# Shaping a minibinder against a CinA C-terminal domain

A tyrosine stands out on one helix of the target, a bacterial CinA C-terminal domain-containing protein, at a site that also includes a proline-rich strand and nearby loops.

Target sequence: MPDAFESFLVEAQTHQTEIVVDHLRADCAGLSISLVDLGTQGLLSYWFSYYLPHQLMATVTIHHPSVLIRPLGVPAKLIQTHGCASACVAEHMARQARRLHATQLGVALGDYNDDQRCFYLGVSYATITEALPVPSPKKPDSPSLDTVLAGATLLHYYMQRVRSRHASL

Starting minibinder, 78 residues: MKFSKEAVYLFVKNIFSQGDINPEQAKEYIKILKDMEENLDEEDYEARKYIKDAIYILEKILKNPGYKKEFKKYVKKR

This is the structural model for those sequences.
């Protein structure tokens, strides 16, 4: 009989998950990834560990925004000016993930932004660093696979755009 | 490689599930949706129509911040 963990994995393997995973594996082929997970408190990290194990080099799960400054190196002034859930901080977290772990791609999921009703996904590859809004109607009571899947979808969007542009050069 | 139509459906669903959308959000979503439309397969007629309809609503919100009609239509479509 499958255990509870295996049952969870089967339930997470929806049609949409399979499609997004196939796209991300192609998008990230030959790339190394570093991840910072603040917004889903480890769920995004686990999802990447399961579906992209050969690309994922390092992940940092952050449970409290106060640790963004010292271990991750996000400037305190940046957090004071824009807020820890801002697009700007998410971009910086993604940049820092790349730098600290020497990977080609940095990905960071920020804290829930009440004003914008989203999580900002910071993404950094080559010379392009951006923040993308992962919409969420409200702050989830607990980390959600819907948030992870939406974040993964926006990573696919980013990778299609930046790898297509990079290949043209 | 063309952008996934399923990703379009998920992103649009998430946009319109959040409730009211302010003009700053609408601008950001329009930019992303236009980029998605440029990278969709030309034969994905339903997804392309879905994006055009979403952009139309977001542009109305941009001009009339209280505009809310048609949100629930997109929430129900996946």
């Amino acid at each position: 009989m499958p255990d509870a963990f295996e049952s969870f994995l089967v339930e997470a393997q929806t049609h949409q998950t399979e499609i997004v995973v196939d796209h991300l594996r192609a998008d990230c082929a030959g790339l190394s990834i570093s991840l910072v997970d603040l917004g889903t408190q480890g769920l995004l990290s686990y999802w990447f560990s399961y579906y992209l194990p050969h690309q994922l080099m390092a992940t940092v799960t952050i449970h409290h925004p106060s640790v963004l400054i010292r271990p991750l190196g996000v400037p305190a002034k940046l957090i004071q000016t824009h807020g820890c859930a801002s697009a700007c901080v998410a971009e910086h977290m993604a940049r820092q993930a790349r730098r600290l772990h020497a990977t080609q791609l940095g990905v960071a999921l920020g804290d829930y932004n009440d004003d914008q009703r989203c999580f900002y996904l910071g993404v950094s590859y080559a010379t392009i660093t951006e923040a993308l809004p992962v919409p969420s109607p409200k702050k989830p009571d607990s980390p959600s696979l819907d948030t992870v899947l939406a974040g993964a979808t926006l990573l696919h969007y980013y990778m299609q755009r930046v790898r297509s542009r990079h290949a043209s050069l | 490689m063309k952008f996934s139509k399923e990703a379009v459906y998920l992103f649009v669903k998430n946009i319109f599930s959040q409730g009211d959308i302010n003009p700053e959000q609408a601008k950001e979503y329009i930019k992303i949706l236009k980029d998605m439309e440029e990278n969709l397969d030309e034969e994905d007629y339903e997804a392309r129509k879905y994006i055009k309809d979403a952009i139309y609503i977001l542009e109305k919100i941009l001009k009339n911040p209280g505009y809310k009609k048609e949100f629930k239509k997109y929430v129900k479509k996946r």

All structures and binding effects described here were computed, and none was measured. Each mutant was made from the best binder so far, the current lead.

## 1. p.Gln18Ala

The starting design had no reliable docking position, so its Gln18, in helix 1, had no assignable partners. Introduced into this design, p.Gln18Ala produced no net change in predicted binding. The placement stayed uncertain, and the change was dropped.

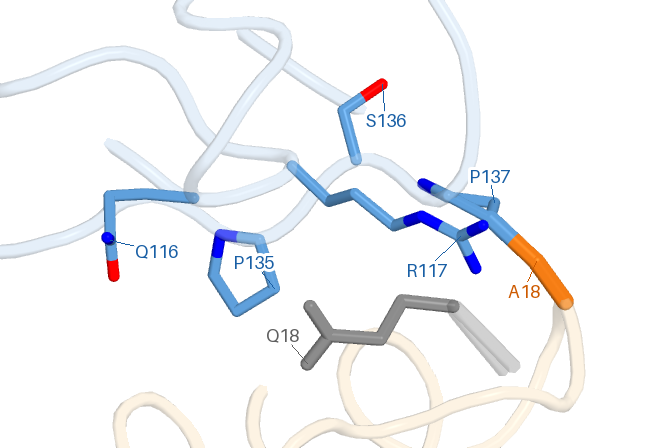
The p.Gln18Ala change, old side chain gray and new orange, with target Arg117, Pro135 and Pro137 in blue. Throughout, dashed lines are the polar contacts of just the one model drawn; the text counts only contacts that most of the models share.

## 2. p.Leu10Ala

Binder Leu10, also in helix 1, likewise lacked defined contacts. The p.Leu10Ala mutant underperformed the current lead in predicted binding. Lost hydrophobic surface may have mattered, but there was no trustworthy complex to explain it.

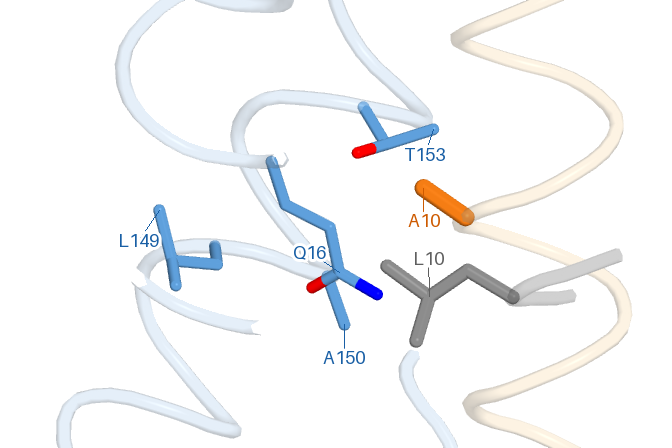
The p.Leu10Ala change with target Gln16, Leu149 and Thr153.

## 3. p.Phe3Tyr and p.Tyr29Phe

These changes added a hydroxyl to the binder's opening loop and removed one from helix 2, at positions without established partners. The model returned impaired binding. Docking remained unresolved, and neither change could be blamed individually.

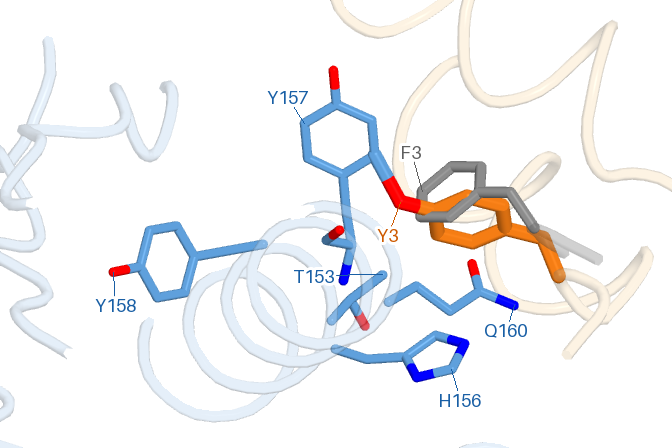
The p.Phe3Tyr change with target His156, Tyr157 and Gln160.

## 4. p.Leu10Ile

Binder Leu10, still without defined contacts, was exchanged for its isomer. This produced a large gain in predicted binding, and the mutant became the current lead.

The binder now docked convincingly, with Ile10 against target Gln16, Leu149 and Thr153. Isoleucine branches closer to the backbone than leucine. Since neither leucine nor alanine had settled the complex, shape probably mattered beyond hydrophobicity alone.

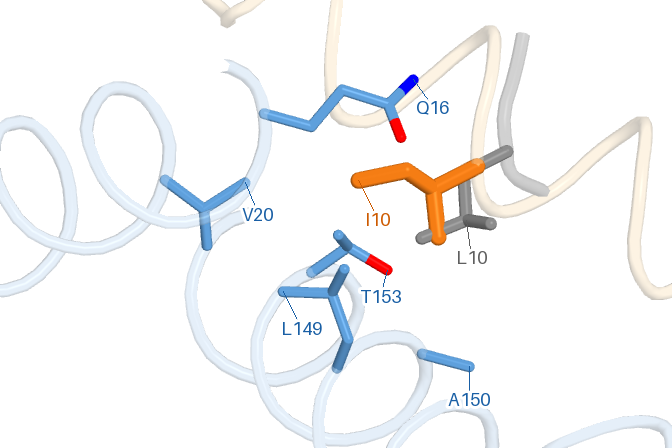
The p.Leu10Ile change with target Gln16, Val20, Leu149 and Thr153.

## 5. p.Glu6Met, p.Ala7Gly and p.Phe11Glu

In binder helix 1, Glu6 hydrogen-bonded to target Gln16 and touched Ile19, Ala7 met target Thr153, and Phe11 lay against target Pro135 and Leu154. The triple mutant's predicted binding fell far below the current lead's, and its placement became unreliable. A lost hydrogen bond, a helix-loosening glycine or a charge facing nonpolar surface could each have contributed.

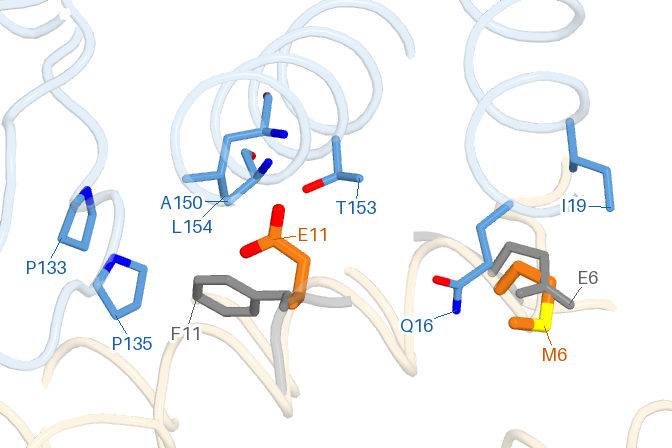
The p.Glu6Met and p.Phe11Glu changes overlaid on the earlier pose, with target Gln16, Ile19, Pro135 and Leu154.

## 6. p.Ile10Leu and p.Ile32Leu

Binder Ile10 contacted target Gln16, Leu149 and Thr153, while Ile32, in helix 2, bridged target Pro133 and the helical tyrosine, Tyr157. With leucine at both positions, modelled binding was severely impaired and docking became uncertain. Restoring Leu10 could account for this, given the starting design, so the effect of Leu32 remained unknown.

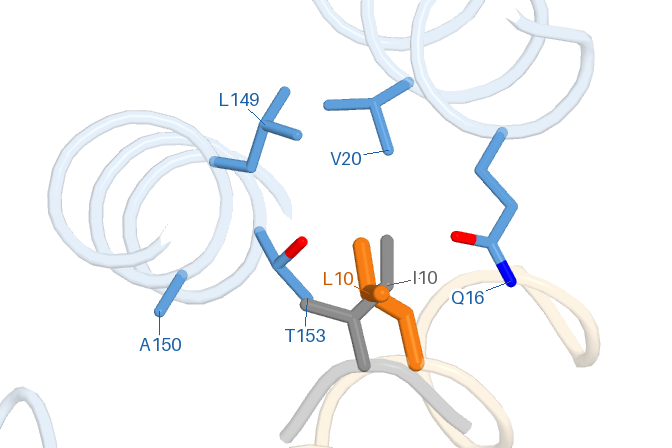
The p.Ile10Leu change with target Gln16, Leu149 and Thr153.

## 7. p.Glu6Lys, p.Tyr29Arg and p.Ile32Arg

Binder Glu6 engaged target Gln16 and Ile19, Tyr29 covered target Pro133 and Pro135, and Ile32 met target Pro133 and Tyr157. Making all three basic produced a large loss in predicted binding. No dependable arrangement survived. Charged side chains probably suited the proline rings poorly, though no change was isolated.

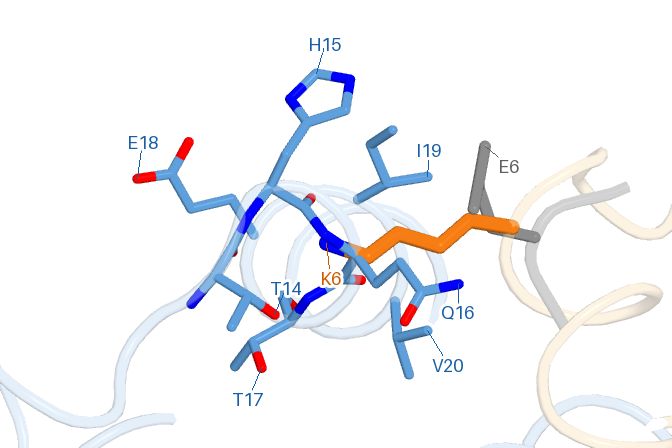
The p.Glu6Lys change overlaid on the earlier pose, with target Gln16 and Ile19.

## 8. p.Ala7Ile, p.Asn14Ile and p.Asn22Ser

In binder helix 1, Ala7 touched target Thr153 and Asn14 touched target Pro135, while Asn22, in a loop, grazed target Asp115 and Gln116. The mutant outperformed the current lead in predicted binding, and all three changes were kept.

The binder shifted. Ile7 reached target Val20, His23 and His156, Ile14 lay against target Pro135, Ala150 and Thr153, and Ser22 skimmed target Gln116 and Arg117. Binder Met1 moved from target Ala26 to Arg161, and the Lys2 backbone gained a hydrogen bond to target Gln160. Binder Ser4 traded packing against target His23 for a hydrogen bond to it, losing its backbone bond to target His156. A fuller hydrophobic face on helix 1 plausibly explained the gain, although no single change could be credited.

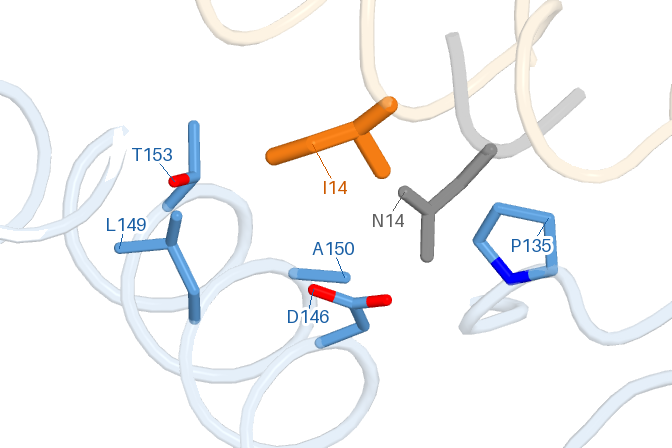
The p.Asn14Ile change with target Pro135, Ala150 and Thr153.

## 9. p.Gln18Ala and p.Glu28Thr

Binder Gln18 rested on target Pro135 and Pro137, and Glu28, in helix 2, on target Pro133. The model returned improved binding for the pair, which became the current lead.

Ala18 retained only target Pro135, while Thr28 stayed on target Pro133, now joined by binder Gln25. Smaller, less polar side chains may have suited the prolines. Ala18 had been neutral in the starting design, so the gain could reflect Thr28, the newly settled interface, or both.

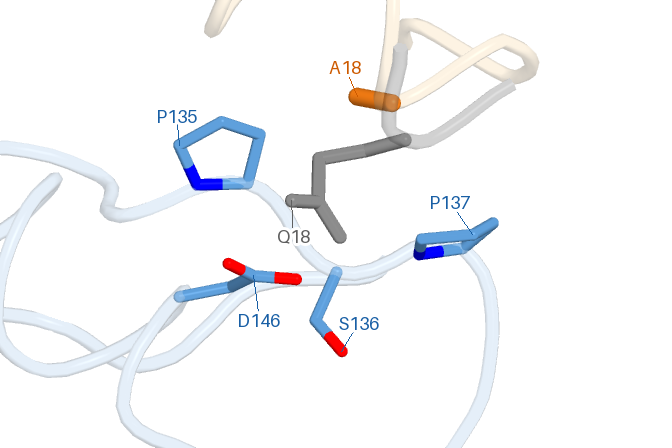
The p.Gln18Ala change with target Pro135 and Pro137.

## 10. p.Gln25Pro, p.Leu40Val and p.Tyr74Phe

Binder Gln25, in helix 2, hydrogen-bonded to the target's Arg117 backbone and touched its Pro133. Binder Leu40 (loop) and Tyr74 (helix 4) made no lasting contact. Together the changes left predicted binding about level and were not kept. Pro25 met target Gln116 and Pro133, while binder Ser22 gained hydrogen bonds to the target backbone at Asp115 and Gln116, perhaps offsetting the lost bond.

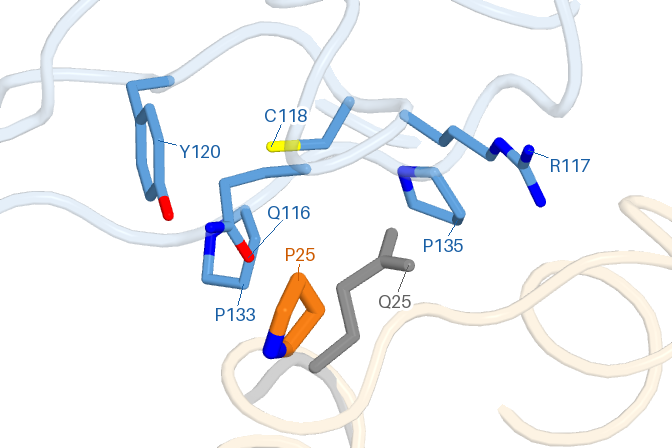
The p.Gln25Pro change with target Gln116, Arg117 and Pro133.

## 11. p.Glu24His

Binder Glu24, in helix 2, only brushed target Gln116. The mutant's predicted binding paralleled that of the current lead, which stayed. His24 contacted target Gln116 and hydrogen-bonded to target Tyr120, and binder Ser22 and Gln25 bonded to the Gln116 backbone. These additions brought no evident benefit, possibly because water competes for peripheral hydrogen bonds.

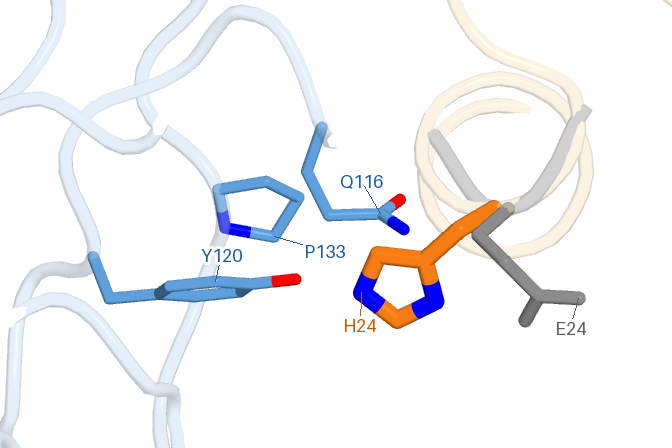
The p.Glu24His change with target Gln116 and Tyr120.

## 12. p.Lys2His and p.Glu24Asp

Binder Lys2 hydrogen-bonded through its backbone to target Gln160, and Glu24 grazed target Gln116. Modelled binding was essentially unaltered, and neither change was kept. Both contacts persisted, consistent with a backbone bond depending little on its side chain.

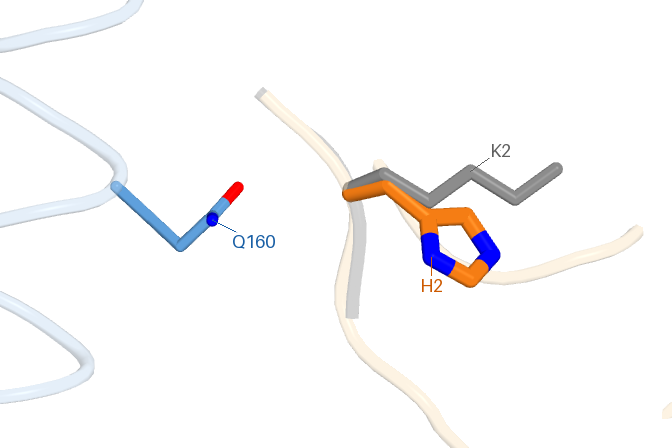
The p.Lys2His change with target Gln160.

## 13. p.Gln25Pro and p.Glu70Asp

Binder Gln25 engaged target Arg117 and Pro133, whereas Glu70, in helix 4, had no regular partner. The pair produced no net change in predicted binding and was set aside. Binder Pro25 and Ser22 repeated their contacts from mutant 10, again suggesting an even trade.

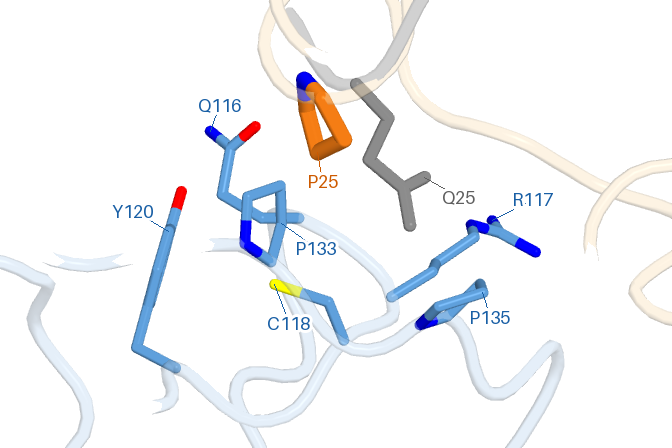
The p.Gln25Pro change with target Gln116, Arg117 and Pro133.

## 14. p.Ser4Leu and p.Glu24Leu

Binder Ser4, just before helix 1, hydrogen-bonded to target His23, while Glu24 skimmed target Gln116. This mutant greatly underperformed the current lead in predicted binding and no longer docked reliably. Position 24 had tolerated histidine and aspartate, making the lost serine hydroxyl the likelier cause, although Leu24 was never tested alone.

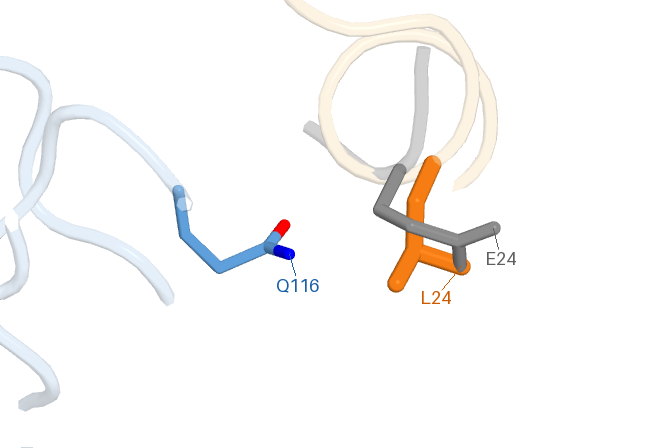
The p.Glu24Leu change overlaid on the earlier pose, with target Gln116.

## 15. p.Glu42Lys

Binder Glu42 sat in a loop without persistent target contact. The model showed about the same binding after charge reversal, so the current lead stood. Lys42 also found no partner, probably lying too far away to matter.

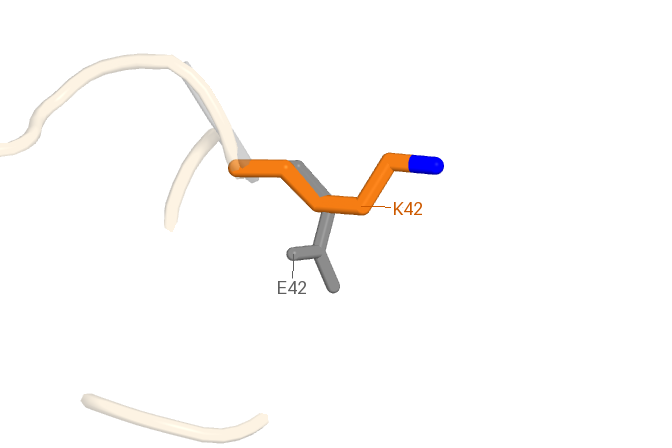
The p.Glu42Lys change, with no target residue near enough to draw.

## 16. p.Glu24Asp and p.Lys49Gln

Binder Glu24 lightly touched target Gln116, and Lys49, in helix 3, made no sustained contact. The changes produced no net predicted gain or loss and were dropped. Asp24 hydrogen-bonded to target Gln116, and binder Gln25 to that residue's backbone, but bonds at this edge again seemed to add little.

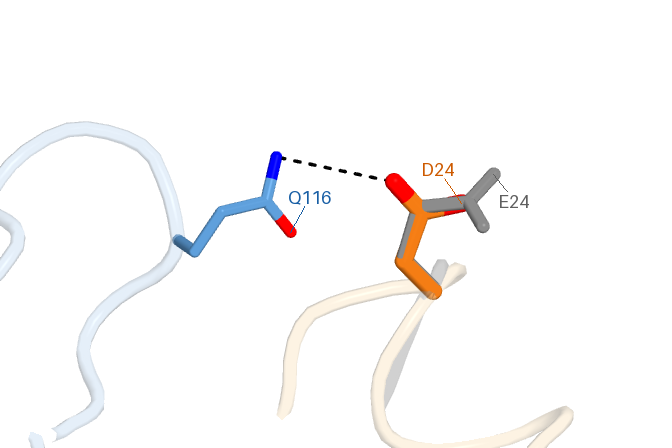
The p.Glu24Asp change with target Gln116.

## 17. p.Lys2His and p.Lys69Leu

Binder Lys2 held target Gln160 through its backbone, while Lys69, in helix 4, lacked a stable partner. The mutant matched the current lead in predicted binding and did not replace it. His2 preserved the bond and Leu69 stayed unengaged, which probably explained the tie.

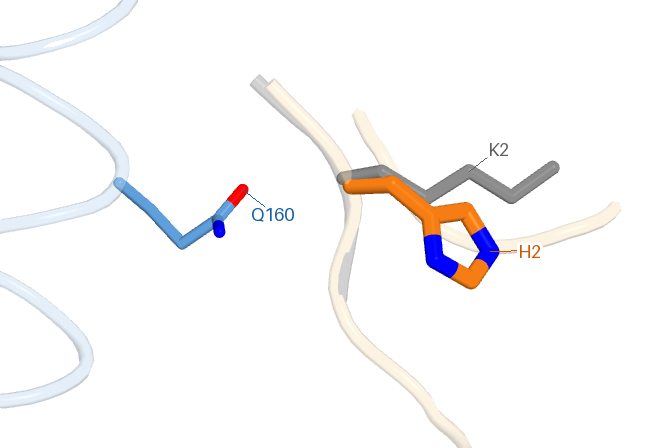
The p.Lys2His change with target Gln160.

## What the target wants from a binder

Mutant 9 was the best overall, with predicted binding far better than the start's and a confidently modelled interface. It carried p.Ala7Ile, p.Leu10Ile, p.Asn14Ile, p.Gln18Ala, p.Asn22Ser and p.Glu28Thr.

Final sequence: MKFSKEIVYIFVKIIFSAGDISPEQAKTYIKILKDMEENLDEEDYEARKYIKDAIYILEKILKNPGYKKEFKKYVKKR

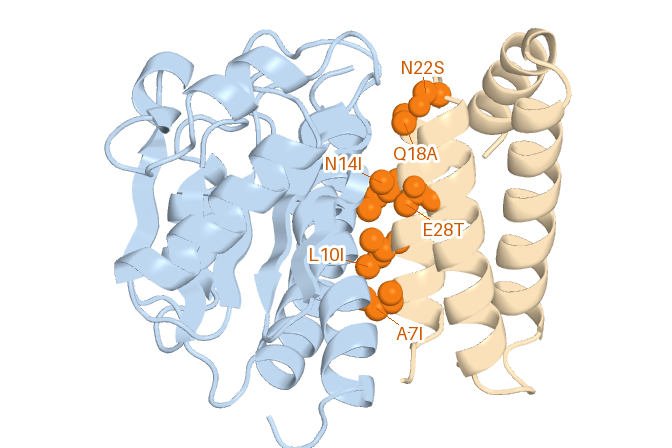
The final complex, target pale blue and binder pale orange, with side chains that differ from the start as orange spheres.

The predictions favored a hydrophobic face on binder helix 1. The clearest preference was for isoleucine at position 10, which ended against target Gln16, Ile19 and Val20. Binder Ile7, Phe11 and Ile14 extended that face across target His23, His156, Thr153 and Leu154. Target Pro133 and Pro135 appeared to suit compact or aromatic partners, supplied by binder Ala18, Thr28 and Tyr29, while binder Phe3, Ile32 and the hydrogen-bonding Asp35 surrounded target Tyr157.

Polar contacts framed the favored interface: binder Ser4 bonded to target His23, the Lys2 backbone to target Gln160, and binder Asp20 formed a salt bridge with target Arg117. The predictions argued against leucine or alanine at binder position 10 and, less certainly because the changes came in groups, against charges at 11, 29 and 32, glycine at 7, or replacing Ser4 or Glu6. Extra bonds around target Gln116 and changes away from the interface offered no predicted advantage.